Biochemist: The site on this TfoX/Sxy family protein is mostly helical, with acidic side chains beside aromatic and aliphatic ones. How does a nanobody cover the greasy parts without leaving charged groups cut off from water and unpaired?

The target sequence is: MAITKEFAAYLEDLFSVLPGSHARRMFGGVGVFRQGLMYALALEDGKICLKADTETHADFQAEGCKPWIYERDGKKMDMGYWEIPERLMDDADELRQWAEKAFDVALRADARKSPKQRKFTG

The starting nanobody is: QVQLQESGGGLVQTGGSLRLSCKASGRTSRIFAMAWSRQAPGKQREFVASIRSFSGNTYYSGSVKGRFTVSRDNAKETVYLQMNDLKPEDSAVYYCAARSGTSDDIGLELYRYWGRGTQVTVSS

Structural biologist: We can take it trial by trial. The structures and the effects on binding are all computed rather than measured. Residues are numbered sequentially along each chain, not by an antibody scheme.

Biochemist: The first trial puts alanine in place of the binder's Phe54, a CDR2 residue resting against the target's Glu6, Phe7 and Tyr10. Should I prioritize it?

Structural biologist: No, predicted binding falls. The variant has no reliable pose, but the likely cause is that a methyl group cannot cover the helix as the ring does.

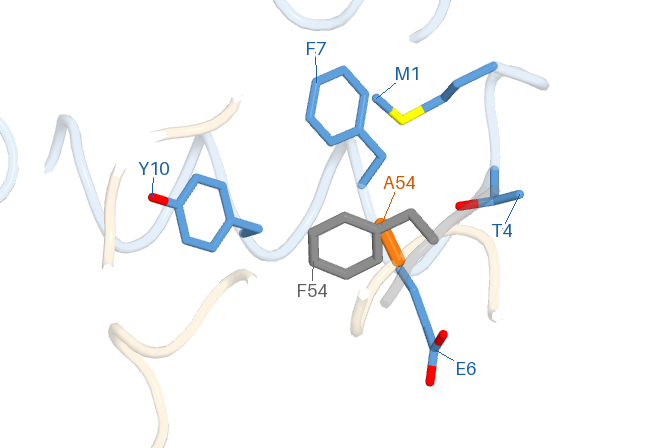
Alanine in place of Phe54 near the target's Glu6, Phe7 and Tyr10, with the old side chain gray, the new one orange and target residues blue. Dashes in these pictures mark polar contacts in a single prediction; the text follows the consensus of the predictions, so the two can differ.

Biochemist: Next come valine in place of Arg30, tyrosine in place of Phe54 and glutamine in place of Ser100. In CDR1, Arg30 touches the target's Asp13 and Leu14 and hydrogen-bonds to its Met89 backbone; in CDR3, the Ser100 backbone bonds to the target's Tyr10. How is binding affected?

Structural biologist: Very negatively, by prediction. No dependable pose emerges, and with all these interface residues changed together, I cannot divide the blame.

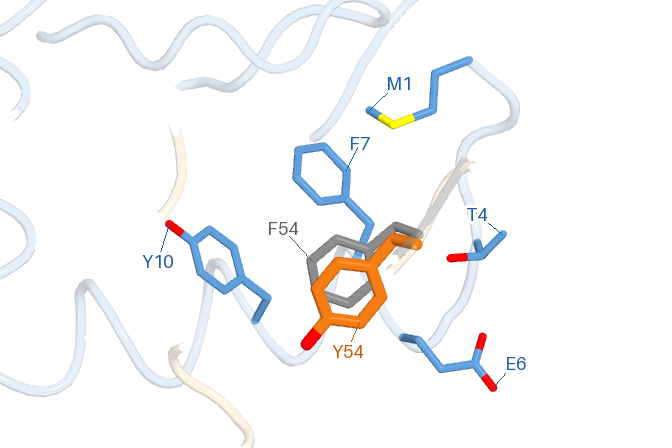
Tyrosine in place of Phe54, with the variant laid onto the earlier pose near the target's Glu6, Phe7 and Tyr10.

Biochemist: Leu110 in CDR3 only grazes the target's Glu86. Does arginine in its place make the association less stable?

Structural biologist: Yes, in the prediction. The binder's placement becomes uncertain, so contacts offer no explanation, but a positive charge near an acid is apparently not enough.

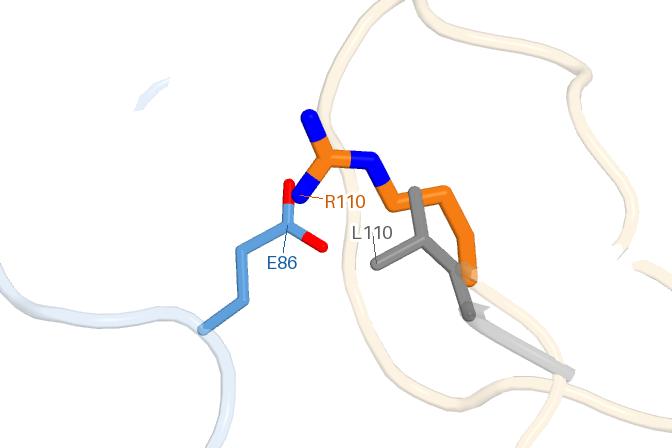
Arginine in place of Leu110, with the target's Glu86.

Biochemist: Asp104 in CDR3 has no lasting contact with the target. Is leucine in its place an upgrade or a downgrade?

Structural biologist: A predicted downgrade, with no trustworthy pose. The aspartate may support the loop's shape or suit an exposed position, though that is conjecture.

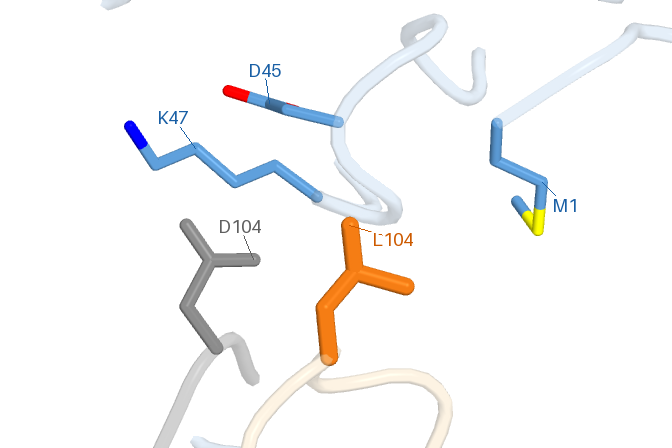
Leucine in place of Asp104, with the target's Met1, Asp45 and Lys47.

Biochemist: Still on the starting design, should I prioritize arginine in place of Ser29, a CDR1 residue that hydrogen-bonds to the target's Asp13?

Structural biologist: Yes, predicted binding rises, and this becomes the best design so far. Arginine lies against Asp13 instead of making that hydrogen bond. Its reach and charge plausibly suit the acid, although no salt bridge appears.

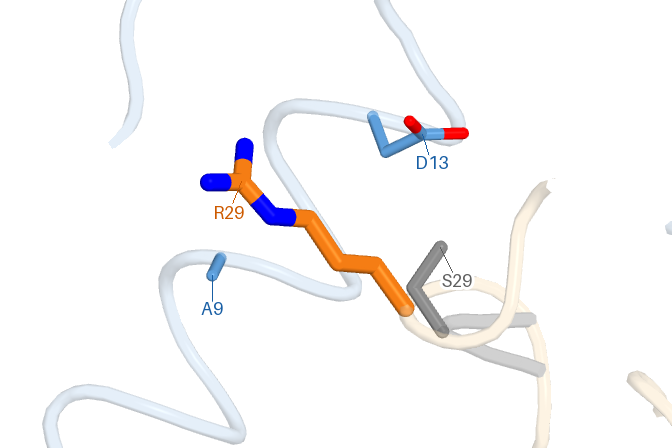
Arginine in place of Ser29, with the target's Ala9 and Asp13.

Biochemist: With Arg29 kept, we have leucine in place of Phe54, alanine in place of Ser100 and isoleucine in place of Ser103. The first two positions meet the target's Tyr10 helix, while Ser103 in CDR3 hydrogen-bonds to its Glu86 through both backbone and side chain. What happens to binding?

Structural biologist: It is predicted to drop sharply, leaving no reliable pose. Disturbing CDR2 packing and CDR3 hydrogen bonds together could do that, but this trial cannot separate them.

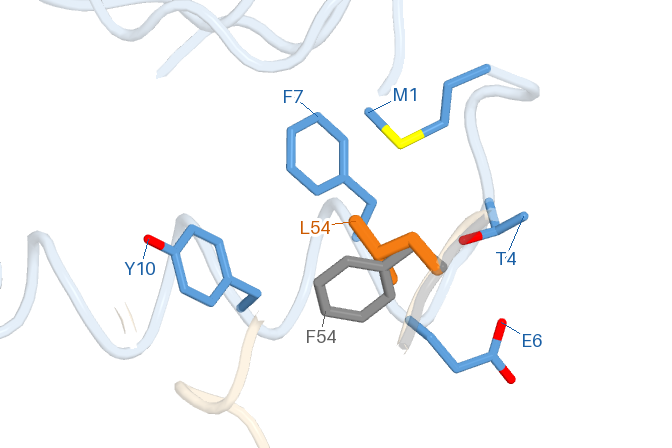
Leucine in place of Phe54, with the variant laid onto the earlier pose near the target's Glu6, Phe7 and Tyr10.

Biochemist: Arg112 in CDR3 lies against the target's Asp90 and forms a salt bridge with it. Does serine in its place change the stability of the association?

Structural biologist: No, computed stability is about the same, and Arg112 stays in the best design so far. Serine hydrogen-bonds to Asp90, which suggests that this salt bridge is dispensable.

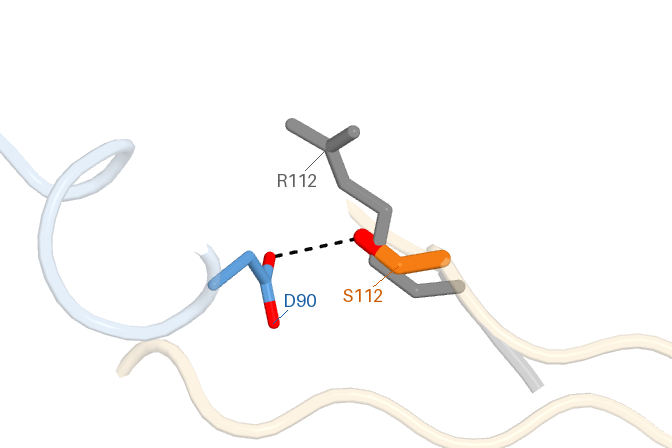
Serine in place of Arg112, with the target's Asp90.

Biochemist: Gly101 in CDR3 just brushes the target's Glu86 and Met89. Is histidine in its place a step up or down?

Structural biologist: A predicted step down. Histidine presses against Glu86, but that acid loses its salt bridge to the binder's Arg99 and its hydrogen bond to the binder's Ser103 backbone. The ring probably crowds its neighbors.

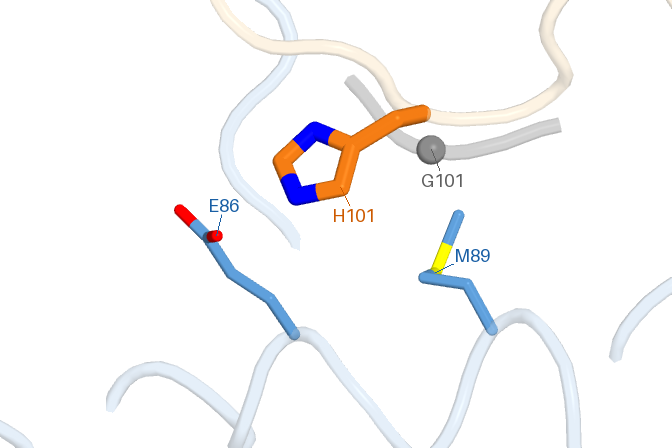
Histidine in place of Gly101, with the target's Glu86 and Met89.

Biochemist: Should I prioritize isoleucine in place of Ser103 alone, where the serine hydrogen-bonds to the target's Glu86?

Structural biologist: No, binding is expected to fall. Isoleucine touches Glu86 but makes neither hydrogen bond, and a new bond from the binder's Ser100 to the target's Asp90 does not compensate. Branching so near the backbone may keep the loop from approaching Glu86 properly.

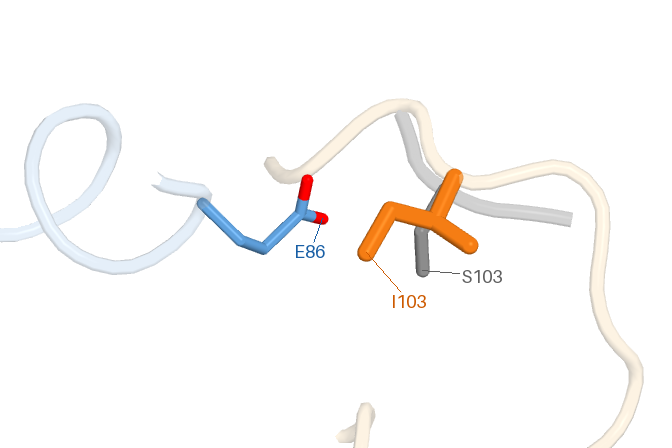
Isoleucine in place of Ser103, with the target's Glu86.

Biochemist: How is binding affected by asparagine in place of Arg112, the salt-bridge partner of the target's Asp90?

Structural biologist: Negatively, in the prediction. Like serine, asparagine hydrogen-bonds to Asp90, so the missing charge is an unlikely explanation. The binder seems to shift: its Phe32 gains contact with the target's Met1 and Phe7, while its Ser55 leaves Met1. Its Arg27 loses a salt bridge to the target's Asp13, and its Ser100 trades the backbone bond to Tyr10 for a bond to Asp90.

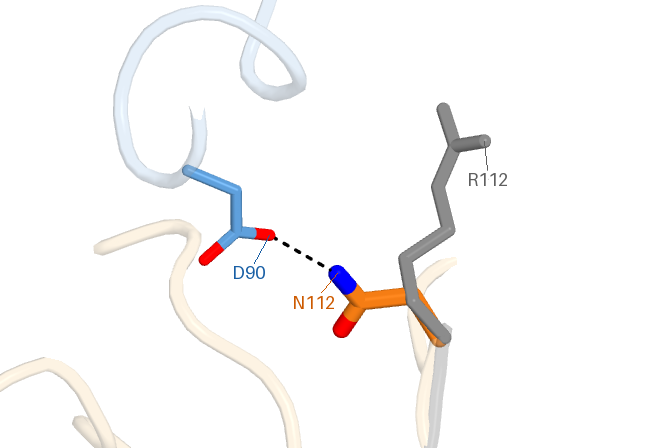
Asparagine in place of Arg112 near the target's Asp90, with the old binder laid onto the new pose.

Biochemist: Does lysine in place of Gly101, at the edge of the target's Glu86 and Met89, make the association more or less stable?

Structural biologist: Far more stable, as modelled, and Lys101 is carried forward. It runs along the target's Glu86, Met89 and Asp90 and forms a salt bridge with Asp90. The binder also gains hydrogen bonds from Ser100 to the target's Tyr10 and from Arg112 to the Asp90 backbone, although its Arg99 loses the Glu86 salt bridge. A slender, flexible chain probably fills the gap while delivering its charge to the acid.

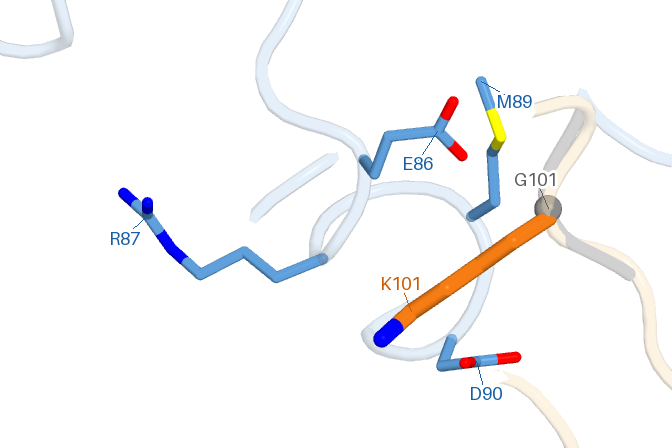
Lysine in place of Gly101, with the target's Glu86, Arg87, Met89 and Asp90.

Biochemist: Now take serine in place of Arg29, valine in place of Thr102 and serine in place of Asp105. Here Arg29 only skims the target's Ala9, Tyr10 and Asp13. In CDR3, Thr102 touches the target's Tyr10 and Gly46 and hydrogen-bonds to the Gly46 backbone, while Asp105 has no consistent target partner. Upgrade or downgrade?

Structural biologist: A large predicted downgrade, without a dependable pose. Valine has threonine's shape but lacks the hydroxyl for that bond. That is only one suspect, since the trial also undoes the earlier gain at position 29 and removes a loop charge.

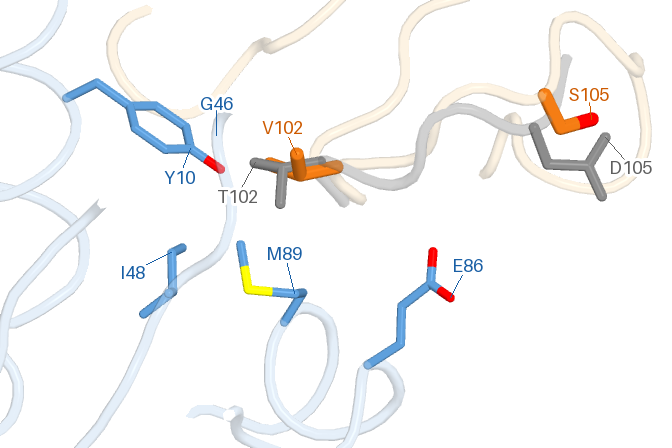
Valine in place of Thr102 and serine in place of Asp105, with the target's Tyr10, Gly46 and Glu86.

Biochemist: Should I prioritize tryptophan in place of Lys101, which lies along the target's Glu86 and Met89 and pairs with its Asp90?

Structural biologist: No, predicted binding falls steeply. The pose is uncertain, but tryptophan cannot form the salt bridge, and together with histidine it suggests that rings fit poorly here.

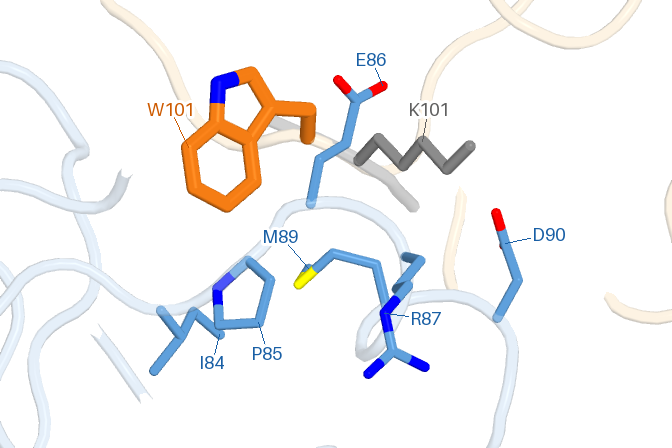
Tryptophan in place of Lys101, with the target's Glu86, Met89 and Asp90.

Biochemist: How does binding respond to tyrosine in place of Phe54 alone, where the ring covers the target's Glu6, Phe7 and Tyr10?

Structural biologist: It weakens in the prediction. Tyrosine touches the same residues, and the binder's Arg29 settles against the target's Asp13, so the contacts do not explain the loss. Perhaps the hydroxyl gives up water without finding a partner.

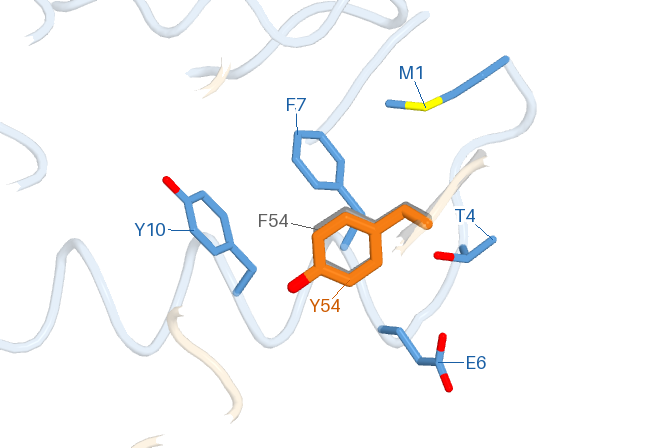
Tyrosine in place of Phe54, with the target's Glu6, Phe7 and Tyr10.

Biochemist: Within CDR3, consider lysine in place of Ser103, serine in place of Arg112 and lysine in place of Tyr113. The Ser103 backbone bonds to the target's Glu86, Arg112 touches the target's Asp90 and bonds to its backbone, and Tyr113 makes no persistent target contact. Is the association more or less stable?

Structural biologist: More stable, by prediction, so all three are kept. Lys103 preserves the backbone bond and adds packing against Glu86, Ser112 hydrogen-bonds to Asp90, and Lys113 finds no regular partner. The binder's Lys101 loses its packing against the target's Met89. The new packing or extra positive charge may help, but no single substitution can take the credit.

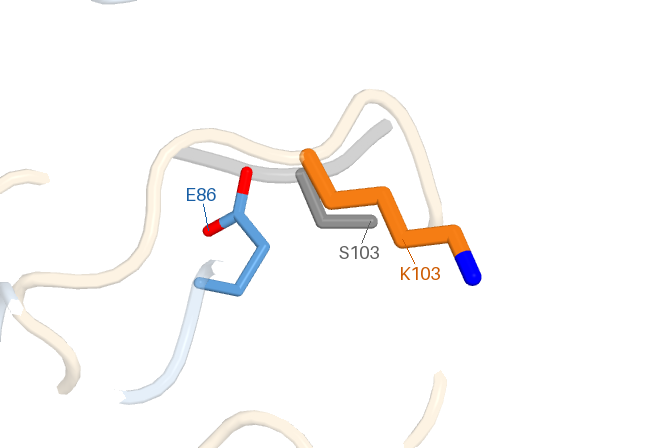
Lysine in place of Ser103, with the target's Glu86.

Biochemist: On that design, is leucine in place of Phe54, against the target's Glu6, Phe7 and Tyr10, an upgrade or a downgrade?

Structural biologist: A large computed downgrade. Leucine reaches Glu6 and Tyr10 but misses Phe7. The binder's Arg27, Arg30 and Ser100 lose hydrogen bonds to the target's Ser16, Met89 backbone and Tyr10, respectively. Its Phe32 gains contact with the target's Met1, and Ser100 bonds to the target's Met89 backbone and Asp90, without making up the loss. The flat phenyl ring probably helps seat the whole interface.

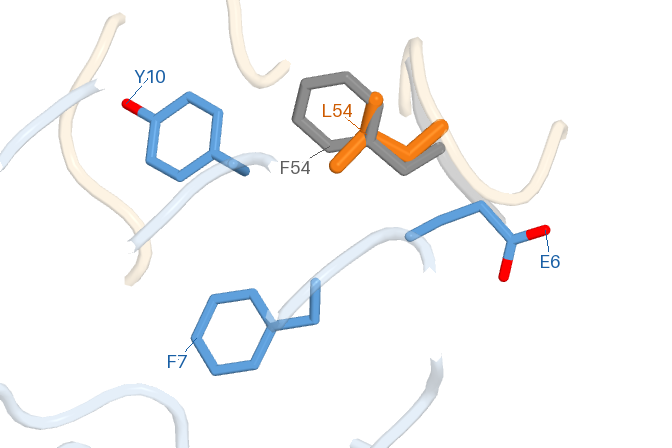
Leucine in place of Phe54 near the target's Glu6, Phe7 and Tyr10, with the old binder laid onto the new pose.

Biochemist: Which design is best overall?

Structural biologist: The one that keeps Phe54 and carries Arg29, Lys101, Lys103, Ser112 and Lys113. It is predicted to bind far better than the start, and its interface is modelled with confidence.

Its sequence is: QVQLQESGGGLVQTGGSLRLSCKASGRTRRIFAMAWSRQAPGKQREFVASIRSFSGNTYYSGSVKGRFTVSRDNAKETVYLQMNDLKPEDSAVYYCAARSKTKDDIGLELYSKWGRGTQVTVSS

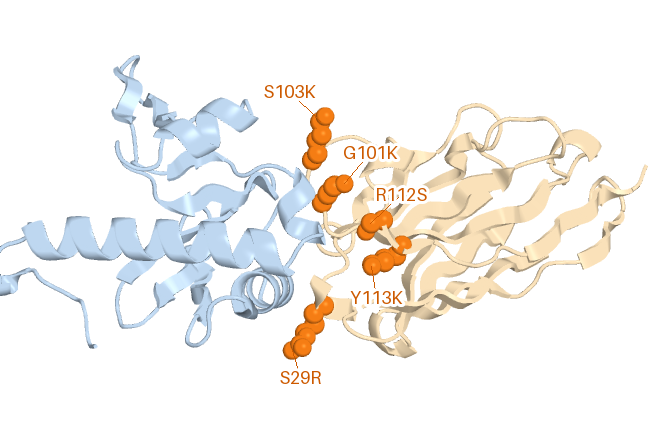
The final complex, with the target pale blue, the binder pale orange and side chains that differ from the start as orange spheres.

Biochemist: So what does this target want from a binder?

Structural biologist: The predictions favor phenylalanine at binder position 54, against the target's Glu6, Phe7 and Tyr10, and a long, flexible, positive lysine at 101, reaching the target's Asp90. They favor a residue at 103 that preserves the backbone bond to the target's Glu86, as serine and lysine do. Arginine is preferred to serine at 29, while either serves at 112.

The modelled interface also relies on the binder's Arg27 and Arg30 pairing with the target's Asp13, and on its Ser100 and Thr102 bonding to the target's Tyr10 and Gly46, though none of these binder residues is changed alone.

The predictions argue against alanine, leucine or even tyrosine at 54, rings at 101, isoleucine at 103, leucine at 104 and asparagine at 112. They also caution against adding positive charge merely because an acid is nearby, as with arginine at 110. Charge appears to pay best where the side chain also fits against the target.